# Fitting an antibody to a HicB family antitoxin

A surface that mixes charged groups with oily and aromatic patches poses a chemical problem: a binder must cover the nonpolar parts while compensating polar groups for the water it displaces. Here that surface spans strands and helices of a type II toxin-antitoxin system HicB family antitoxin from a Patescibacteria bacterium, and the binder is an antibody Fv.

Target sequence: MTNNLNLNLSVSIFKEGKYFIAYSSALDISTAGKTFEESKKRFNEVVQIFFEETSKKGKLEETLSNLGWQKIKQQWSPPTFISHIQEEIRVQVPA

Starting design: VH: EVQLVESGGGLVQPGKSLKLSCEASGFTFNNDSSHWVRQAPGRGLESVAYIRYNGNNIKYADAVKGRFTVSRDNAKNLLFLQMNILKSEDTAMYYCARTRYPFTYWGQGTMVTVSS VL: DIQMTQSPSSLPASLGDRVTINCQASQDIVSQVNWYQQKPGKAPKLLIYYADHLEDGVPSRFSGSGSGRDSSFTISSLESEDIGSYYCQQTLLRLWTFGPGTKLEIK

Computed backbone of the complex, before any changes:
């Protein structure tokens, strides 16, 4: 039996060398691609497989709860995402 | 450049405890998640424990569940493996591995021998 | 956990041979596989990540491929320095797990 689960997940995409890393803090899952778009596509594929696998094993609720998710009104919510900020920090480095 | 140094290995009797440490040295801006990986003499690689960089996701291989505890001290760049109720099958080289896809940094390992 | 199988377990080969090692995961791993070479007494060395991405400094005779549950690792022309053990590793789900290894021997 298949349930459609629509989720809004925060994903961080950053470049390391010539590759783009996609990481989900809500799921502790990472993947990589050679381009930004490839890493986004692979992230979606990886998340799909994560949920399929944990559901097949009957461990979805245990797994999400251990990752800090909460079940509210029969729906799973990821850990609360409050903010993403970038700050300018002035650093003095010895010449 | 990050360097990983495992320590705390040695010869112990079955049923006893041992605590392994892994110290990262060098300058880094990231908090990488970590695995302990072991290799028994003449055998293959086996991941035994995982701890997320912030400590909120921990996994163990079935063979060590209930006996081993992984922990970390991020302020000191230390990773630990507390090994209790050691068995002869725990005899192995233990590697500290810091993991950030696609990169995995390995230490040189510390040997644990469990023998009567 | 995702279980990895690997074949063959032992691979005797001659210099110049094309050798192939196969790895299969217990589930779809979306090409999330690394390949390592290990020399006796040394820590493993990463050769290939994400199925087919050659690590910097690794000779071009090494290559990999994979999708779904299946992946393979190939040495196009075996050299004497390639003696060692080879491991696949899935990187999809924590705990990241290894195949049992292939011991490559040159005759």
């Amino acid at each position: 039996m298949t349930n459609n689960l629509n989720l809004n997940l925060s994903v961080s995409i950053f470049k390391e060398g010539k590759y783009f890393i996609a990481y989900s803090s809500a799921l502790d899952i990472s993947t990589a691609g050679k381009t930004f778009e490839e890493s986004k596509k692979r992230f979606n594929e990886v998340v799909q497989i994560f949920f399929e696998e944990t559901s097949k094993k009957g461990k979805l609720e245990e797994t999400l709860s251990n990752l800090g998710w909460q079940k509210i009104k029969q729906q799973w919510s990821p850990p609360t995402f409050i903010s993403h900020i970038q700050e300018e920090i002035r650093v003095q480095v010895p010449a | 450049e990050v360097q990983l140094v495992e320590s705390g290995g040695g010869l112990v009797q079955p049923g006893k405890s041992l605590k392994l440490s892994c110290e990262a040295s060098g300058f880094t801006f990231n908090n990488d998640s970590s695995h302990w990986v072991r290799q028994a003499p003449g055998r293959g690689l086996e991941s035994v424990a995982y701890i997320r960089y912030n400590g909120n996701n921990i996994k163990y291989a079935d063979a060590v569940k209930g006996r081993f505890t992984v922990s970390r001290d991020n302020a000191k760049n230390l990773l630990f493996l507390q090994m209790n109720i050691l068995k002869s099958e725990d005899t192995a080289m233990y590697y500290c591995a810091r993991t950030r896809y696609p990169f995995t940094y390995w230490g040189q390992g510390t040997m644990v021998t469990v023998s009567s | 956990d995702i279980q990895m199988t690997q074949s063959p377990s032992s691979l005797p080969a001659s210099l110049g041979d094309r050798v192939t090692i196969n790895c299969q995961a217990s589930q779809d791993i979306v090409s999330q596989v690394n390949w390592y070479q290990q020399k006796p007494g040394k820590a493993p060395k990463l050769l290939i990540y994400y199925a087919d991405h050659l690590e910097d400094g690794v000779p071009s005779r090494f290559s990999g491929s994979g999708s779904g549950r299946d992946s393979s690792f190939t040495i196009s022309s075996l050299e004497s320095e390639d003696i060692g053990s080879y491991y696949c590793q899935q990187t999809l789900l924590r705990l990241w797990t290894f195949g049992p290894g292939t011991k490559l021997e040159i005759k």

All structures, and the effect of every change, are computed rather than measured. Numbering runs sequentially along each chain, not by an antibody scheme. Each variant is compared with its parent, the best design so far.

## 1. Heavy R52W + R100P + F103L + light R94S

Heavy R52 and light R94 form salt bridges with target D28. Heavy R100 pairs with target E16, which heavy F103 also touches. Are these changes likely to harm binding?

Yes, likely severely. No reliable pose emerges. Removing three arginines that face acids is a plausible cause, though their shares cannot be separated.

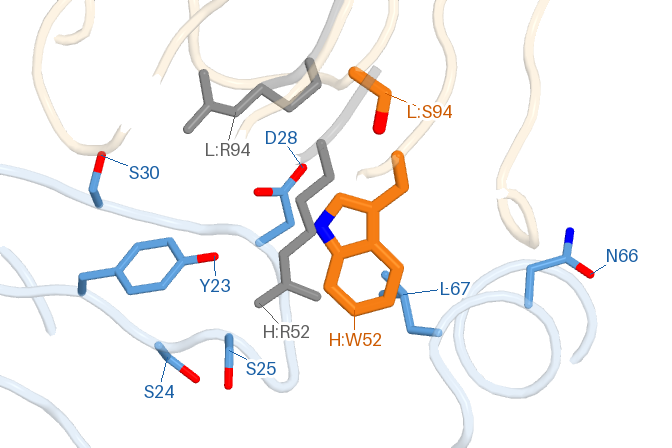
Heavy R52W and light R94S near target Y23, S25 and D28, with old side chains gray, new ones orange and target residues blue. Only one of the repeated predictions is pictured each time, with dashes for its possible hydrogen bonds; some don't hold up in repeat predictions, and the text doesn't count them.

## 2. Heavy S33Y + Y101H

Heavy S33 has no stable contact, while heavy Y101 lies against target T31 and A32. Is this variant predicted to bind worse than the parent?

Yes, it is worse. Heavy Y33 reaches target Y23, and heavy H101 shifts to target Y19. These new ring contacts may not repay the lost strand packing in this setting.

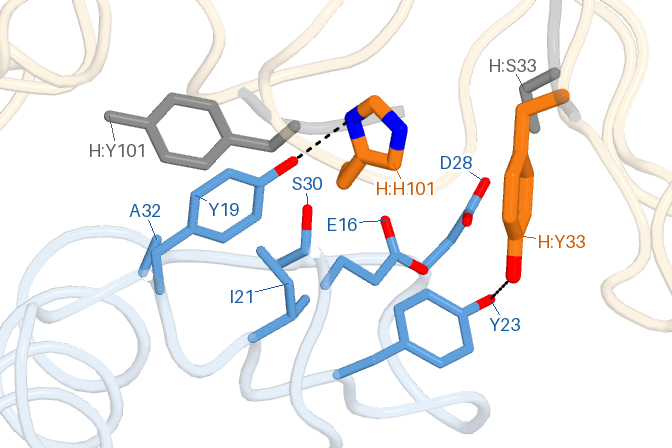
Heavy Y101H and S33Y with target Y19, Y23 and A32.

## 3. Heavy N57D + Y101S + P102L + light E55A

Heavy N57 hydrogen-bonds to target D28, heavy Y101 covers target T31 and A32, and heavy P102 grazes target I21. Light E55 has no lasting contact. What is the predicted effect on binding?

Strongly negative. The complex cannot be modelled confidently. Placing an acid beside target D28 and removing a large ring are both possible causes.

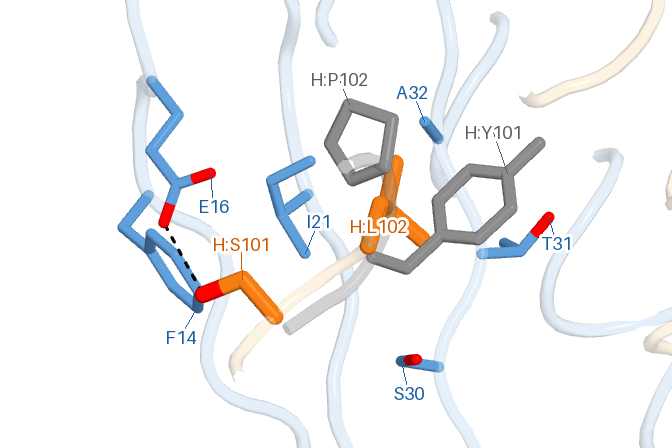
Heavy Y101S and P102L with target I21, T31 and A32.

## 4. Heavy R52L + light D28E

Heavy R52 pairs with target D28 and hydrogen-bonds to target Y23 and the S25 backbone. Light D28 rests on target I49. Does the variant gain or lose predicted affinity?

It gains, and becomes the parent. Heavy L52 merely packs against target D28, and light E28 stays on target I49. Elsewhere, heavy Y101 moves to target Y23, and hydrogen bonds form from heavy N57 to target N66, between backbones, and from light Y50 to target S30. This resettling may offset the lost salt bridge.

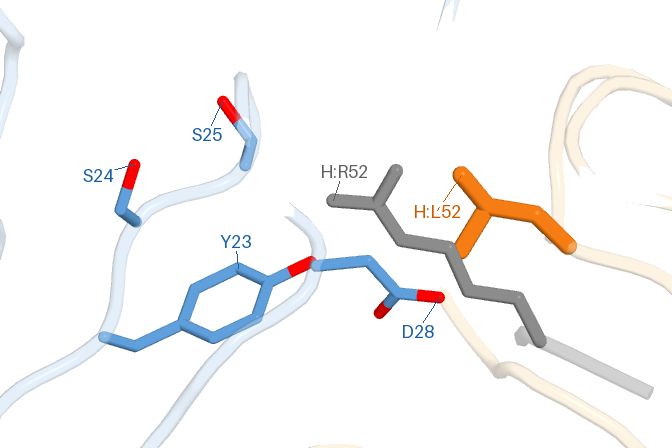
Heavy R52L with target Y23, S25 and D28.

## 5. Light S31A + Y49F + Y50Q + D52R

Light S31 brushes the target, light Y49 touches target Y19, light Y50 covers target S30 to A32, and light D52 pairs with target R42. Is this set likely to be harmful?

Yes, it likely weakens binding. Light F49 keeps its contact and light A31 has none. Light Q50 hydrogen-bonds to target T31 but covers less strand, while light R52 sits near target R42. Reduced packing and charge repulsion could both contribute.

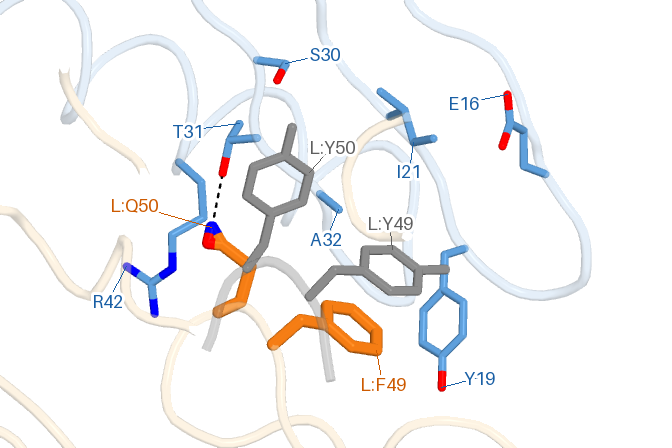
Light Y50Q and Y49F with target Y19, S30, T31 and A32.

## 6. Light Q27R + E28N

Light Q27 touches target E53 and hydrogen-bonds to target K57; light E28 lies on target I49. Is the variant expected to be a poorer binder than the parent?

Yes, far poorer. Light R27 gains a salt bridge to target E53 but approaches the positive target K56. Light N28 only skims target I49, and light V30 loses it. One new ion pair apparently cannot make up for the disturbed helix packing.

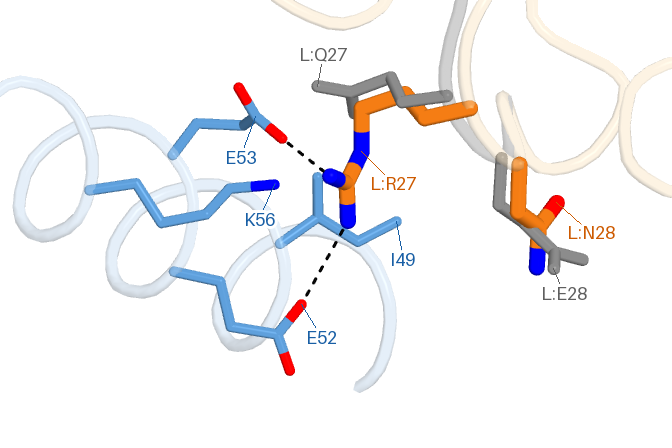
Light Q27R and E28N near target I49, E53 and K56, with the old binder laid onto the new pose.

## 7. Heavy N56D + light V30F

Heavy N56 lightly touches target N66 to G68, and light V30 packs against target I49. How do the changes affect predicted binding?

Very negatively, leaving no dependable pose. Phenylalanine may be too bulky against the helix, although the added acid could also be responsible.

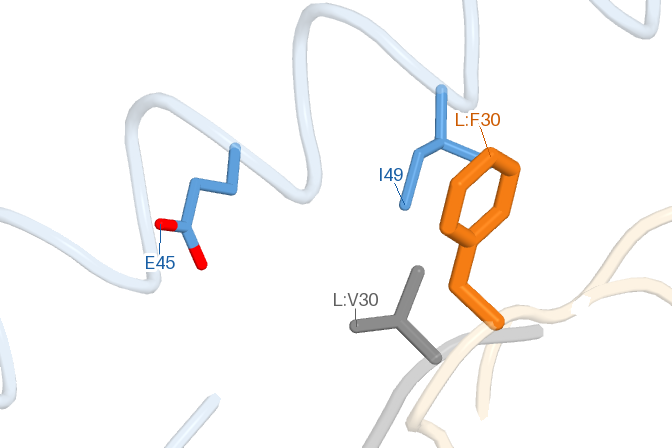
Light V30F with target E45 and I49.

## 8. Heavy Y101H + light H53L

Heavy Y101 now contacts target F14, I21 and Y23. Light H53 touches target Y19 and hydrogen-bonds to the backbone of target A32 and G33. Is affinity expected to rise or fall?

It rises, and both changes are kept. Light L53 packs against target Y19, A32 and K34. Heavy H101 hydrogen-bonds to target D28 and S30, and heavy S33 replaces heavy N57 in bonding to that aspartate. Leucine plausibly suits its largely nonpolar surroundings. Heavy Y101H also appears in variant 2, so its value may depend on context.

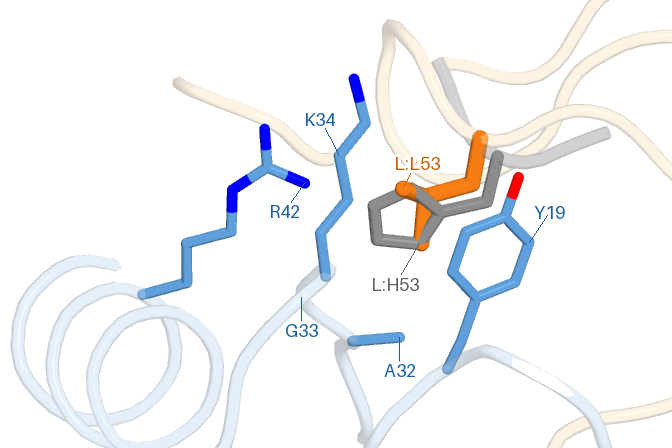
Light H53L with target Y19, A32, G33 and K34.

## 9. Heavy S33M + Y50L + L52N + light Y50L

Heavy S33 and Y50 hydrogen-bond to target D28, which heavy L52 touches. Light Y50 hydrogen-bonds to target S30. Is binding likely to suffer?

Yes, likely a great deal. Heavy M33 and N52 hardly reach target D28, and heavy L50 loses contact. Light L50 stays on target T31 and A32 but releases S30. Stripping several hydroxyl partners at once probably leaves this polar patch poorly satisfied.

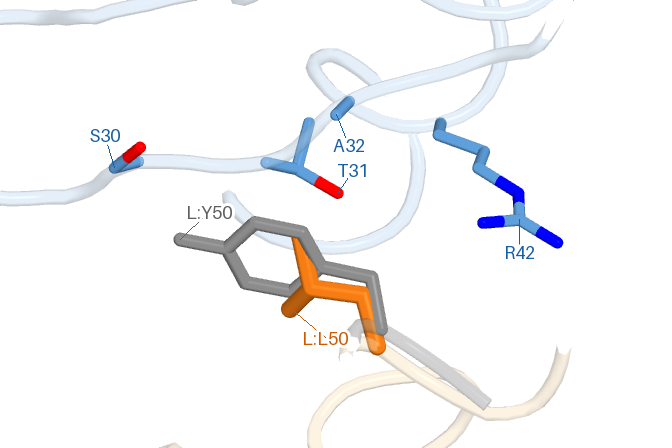
Light Y50L with target S30, T31, A32 and R42.

## 10. Heavy S33Y + light S31T

Heavy S33 donates a hydrogen bond to target D28, and light S31 rests against target R42. Is this variant modelled as worse than the parent?

No, it is about equivalent, and the parent stays. Heavy Y33 only grazes target D28, while light T31 retains target R42. The serine's hydrogen bond seems dispensable here.

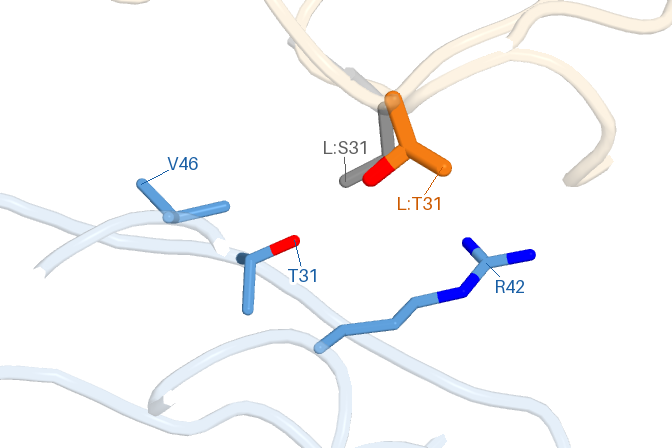
Light S31T with target T31, R42 and V46.

## 11. Heavy S33T + light Y50I + L54F + L92K

Heavy S33 bonds to target D28, light Y50 to target S30, and the light L54 backbone to target Y19. Light L92 packs against target F50. What is the expected effect?

Sharply negative. Heavy T33 and light I50 lose those hydrogen bonds, while light F54 keeps the backbone one. Light K92 moves to target I49, and light Q27 lets go of the helix. Losing the tyrosine and putting charge on an oily patch are both plausible costs.

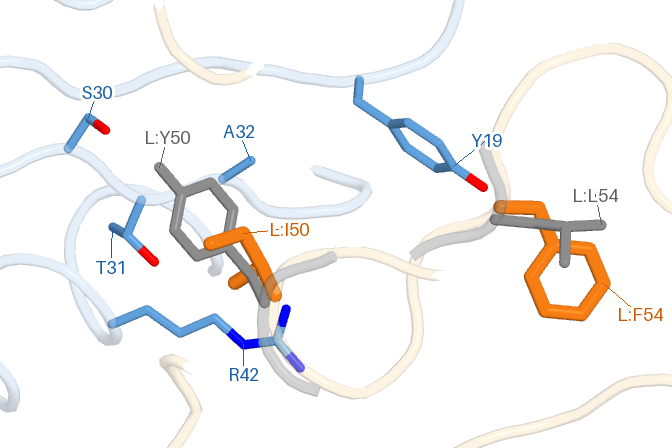
Light Y50I and L54F with target Y19, S30, A32 and R42.

## 12. Light Y49I + D52Y

Light Y49, a framework residue, touches target Y19. Light D52 pairs with target R42 but lies near the acidic target E38. Is predicted affinity gained or lost?

Neither; it is roughly conserved, and the changes are dropped. Light I49 loses contact, while light Y52 packs against target K34 and R42 and hydrogen-bonds to E38. These contacts, with relief from repulsion, may balance the lost salt bridge.

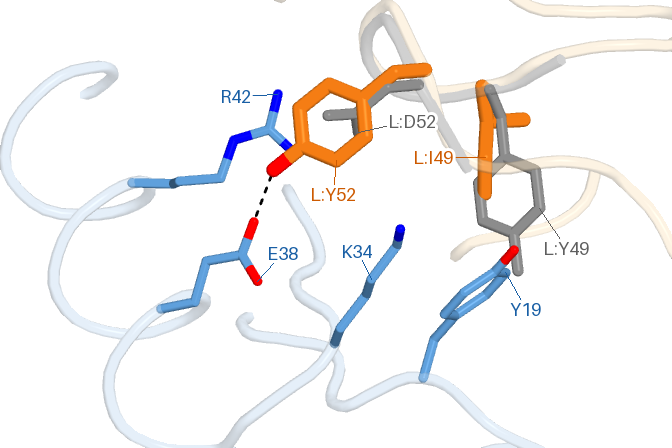
Light D52Y and Y49I with target Y19, K34, E38 and R42.

## 13. Heavy P102V + light Y50P + L54D + L92D

Heavy P102 touches target I21, light Y50 covers target S30 to A32, light L54 bonds through its backbone to target Y19, and light L92 meets target F50. Are these changes likely to be damaging?

Yes, likely very damaging, and no credible pose remains. Proline removes the tyrosine's broad contact and aspartate suits target F50 poorly, but neither effect is isolated.

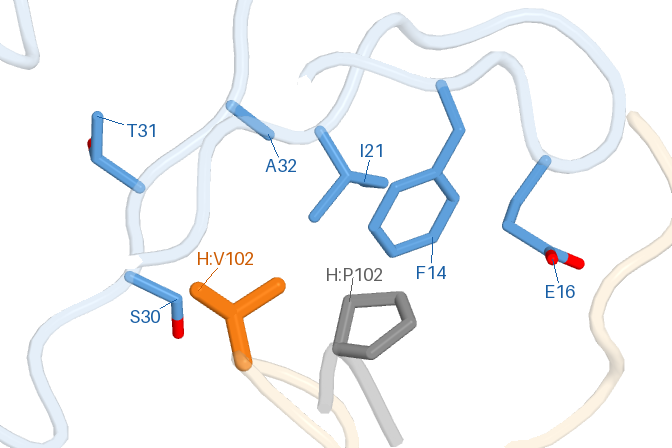
Heavy P102V near target F14, E16 and I21, with the variant laid onto the earlier design's pose.

## 14. Heavy L52H + N57Q + H101W + light D52K

Heavy L52 and H101 contact target D28, heavy N57 touches target N66 and L67, and light D52 pairs with target R42. Is the variant predicted to fall behind its parent?

Yes, far behind, with no trustworthy pose. Larger side chains may crowd the region around target D28, and lysine could repel target R42.

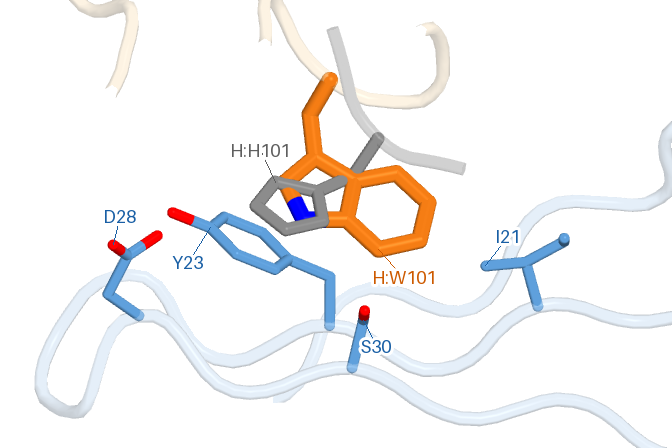
Heavy H101W with target I21, Y23, D28 and S30.

## 15. Heavy Y50S + light L53F

Heavy Y50 hydrogen-bonds to target D28; light L53 lies on target Y19, A32 and K34. What is the computed effect on binding?

Neutral, so the parent stands. Heavy S50 loses contact, while light F53 spreads onto target G33 and R42 as well. Extra packing may offset the missing hydrogen bond, or both changes may matter little.

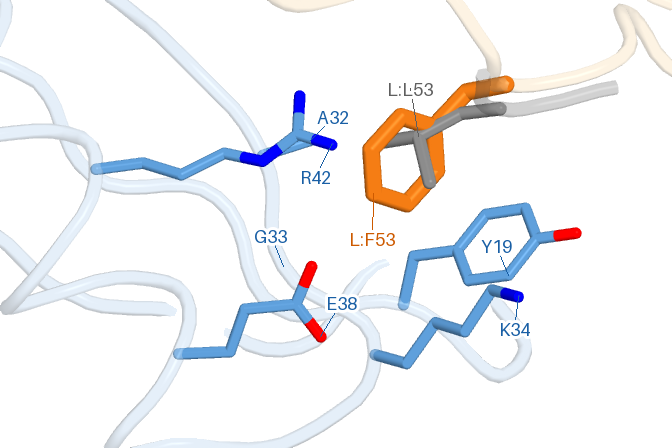
Light L53F with target Y19, A32, G33, K34 and R42.

## 16. Heavy N54D + H101P

Heavy N54 has no persistent contact. Heavy H101 packs against target Y23 and S30 and hydrogen-bonds to target D28 and S30. Does modelled affinity go up or down?

Neither appreciably, and the parent is retained. Heavy D54 remains out of contact, and heavy P101 preserves the packing without the hydrogen bonds. Fit may therefore matter more than hydrogen bonding at this position.

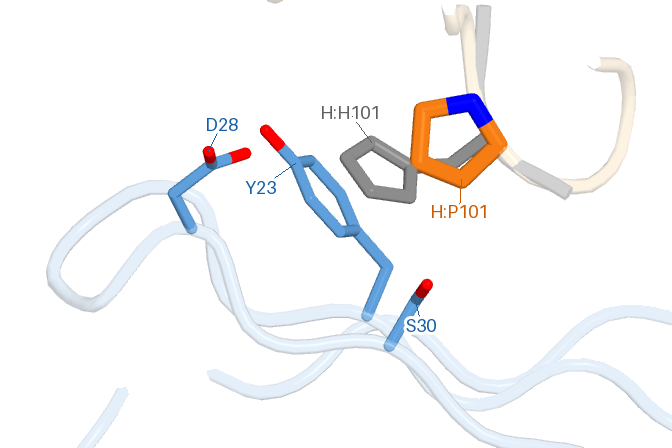
Heavy H101P with target Y23, D28 and S30.

## 17. Heavy T28N + L52R + P102L + light S31T

Heavy T28 makes no regular contact. Heavy L52 touches target D28, heavy P102 target I21, and light S31 target R42. Is this combination likely to harm binding?

No, it is likely beneficial, and it is carried forward. Heavy R52 regains its salt bridge to target D28 and hydrogen bonds to Y23 and S25. Heavy L102 spans target E16, Y19 and I21, while heavy H101 settles onto target F14 and I21. Heavy N28 remains out of contact, and light T31 keeps target R42. The restored bonds and wider packing probably help, but context matters: variant 4 improves without this arginine, and variant 3 fares badly with this leucine.

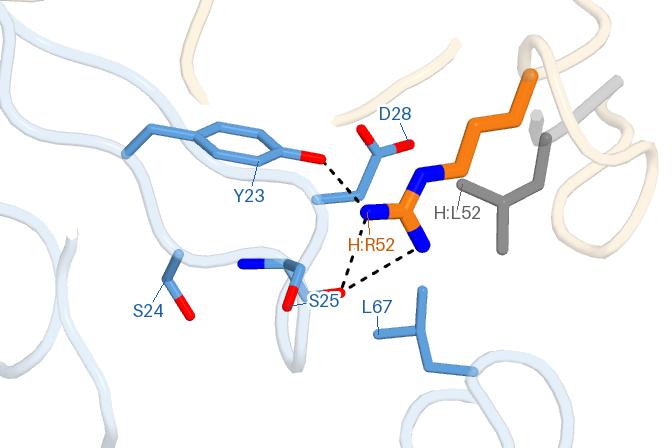
Heavy L52R with target Y23, S25 and D28.

## What this target wants

Variant 17 is the best overall, with a confidently modelled interface and far better predicted binding than the start. It carries heavy T28N + Y101H + P102L and light D28E + S31T + H53L.

Final design: VH: EVQLVESGGGLVQPGKSLKLSCEASGFNFNNDSSHWVRQAPGRGLESVAYIRYNGNNIKYADAVKGRFTVSRDNAKNLLFLQMNILKSEDTAMYYCARTRHLFTYWGQGTMVTVSS VL: DIQMTQSPSSLPASLGDRVTINCQASQEIVTQVNWYQQKPGKAPKLLIYYADLLEDGVPSRFSGSGSGRDSSFTISSLESEDIGSYYCQQTLLRLWTFGPGTKLEIK

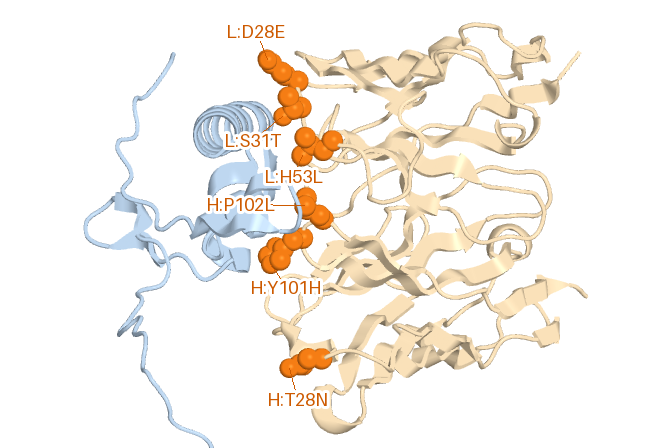
The final complex, with the target pale blue, the binder pale orange and side chains that differ from the start as orange spheres.

The predictions favor hydrogen-bond donors and positive charge around target D28, supplied by heavy Y50, R52 and N57 and light R94, though not every partner is essential. Along the strands, they favor a compact ring at heavy 101, leucine at heavy 102, and leucine or phenylalanine at light 53. Tyrosine at light 50 appears worth keeping over target S30 to A32, since every variant replacing it does worse, always alongside other changes.

On the helices, they favor aliphatic side chains at light 30, 92 and 93 against target V46, I49 and F50, with light Q27 and E28 alongside. Near target R42, light 52 accepts aspartate or tyrosine.

With the caution that changes come in groups, the predictions disfavor positive charge at light 27 or 52, either charge at light 92, a bulky ring at light 30, acids at heavy 56 or 57, and removing several partners of target D28 at once.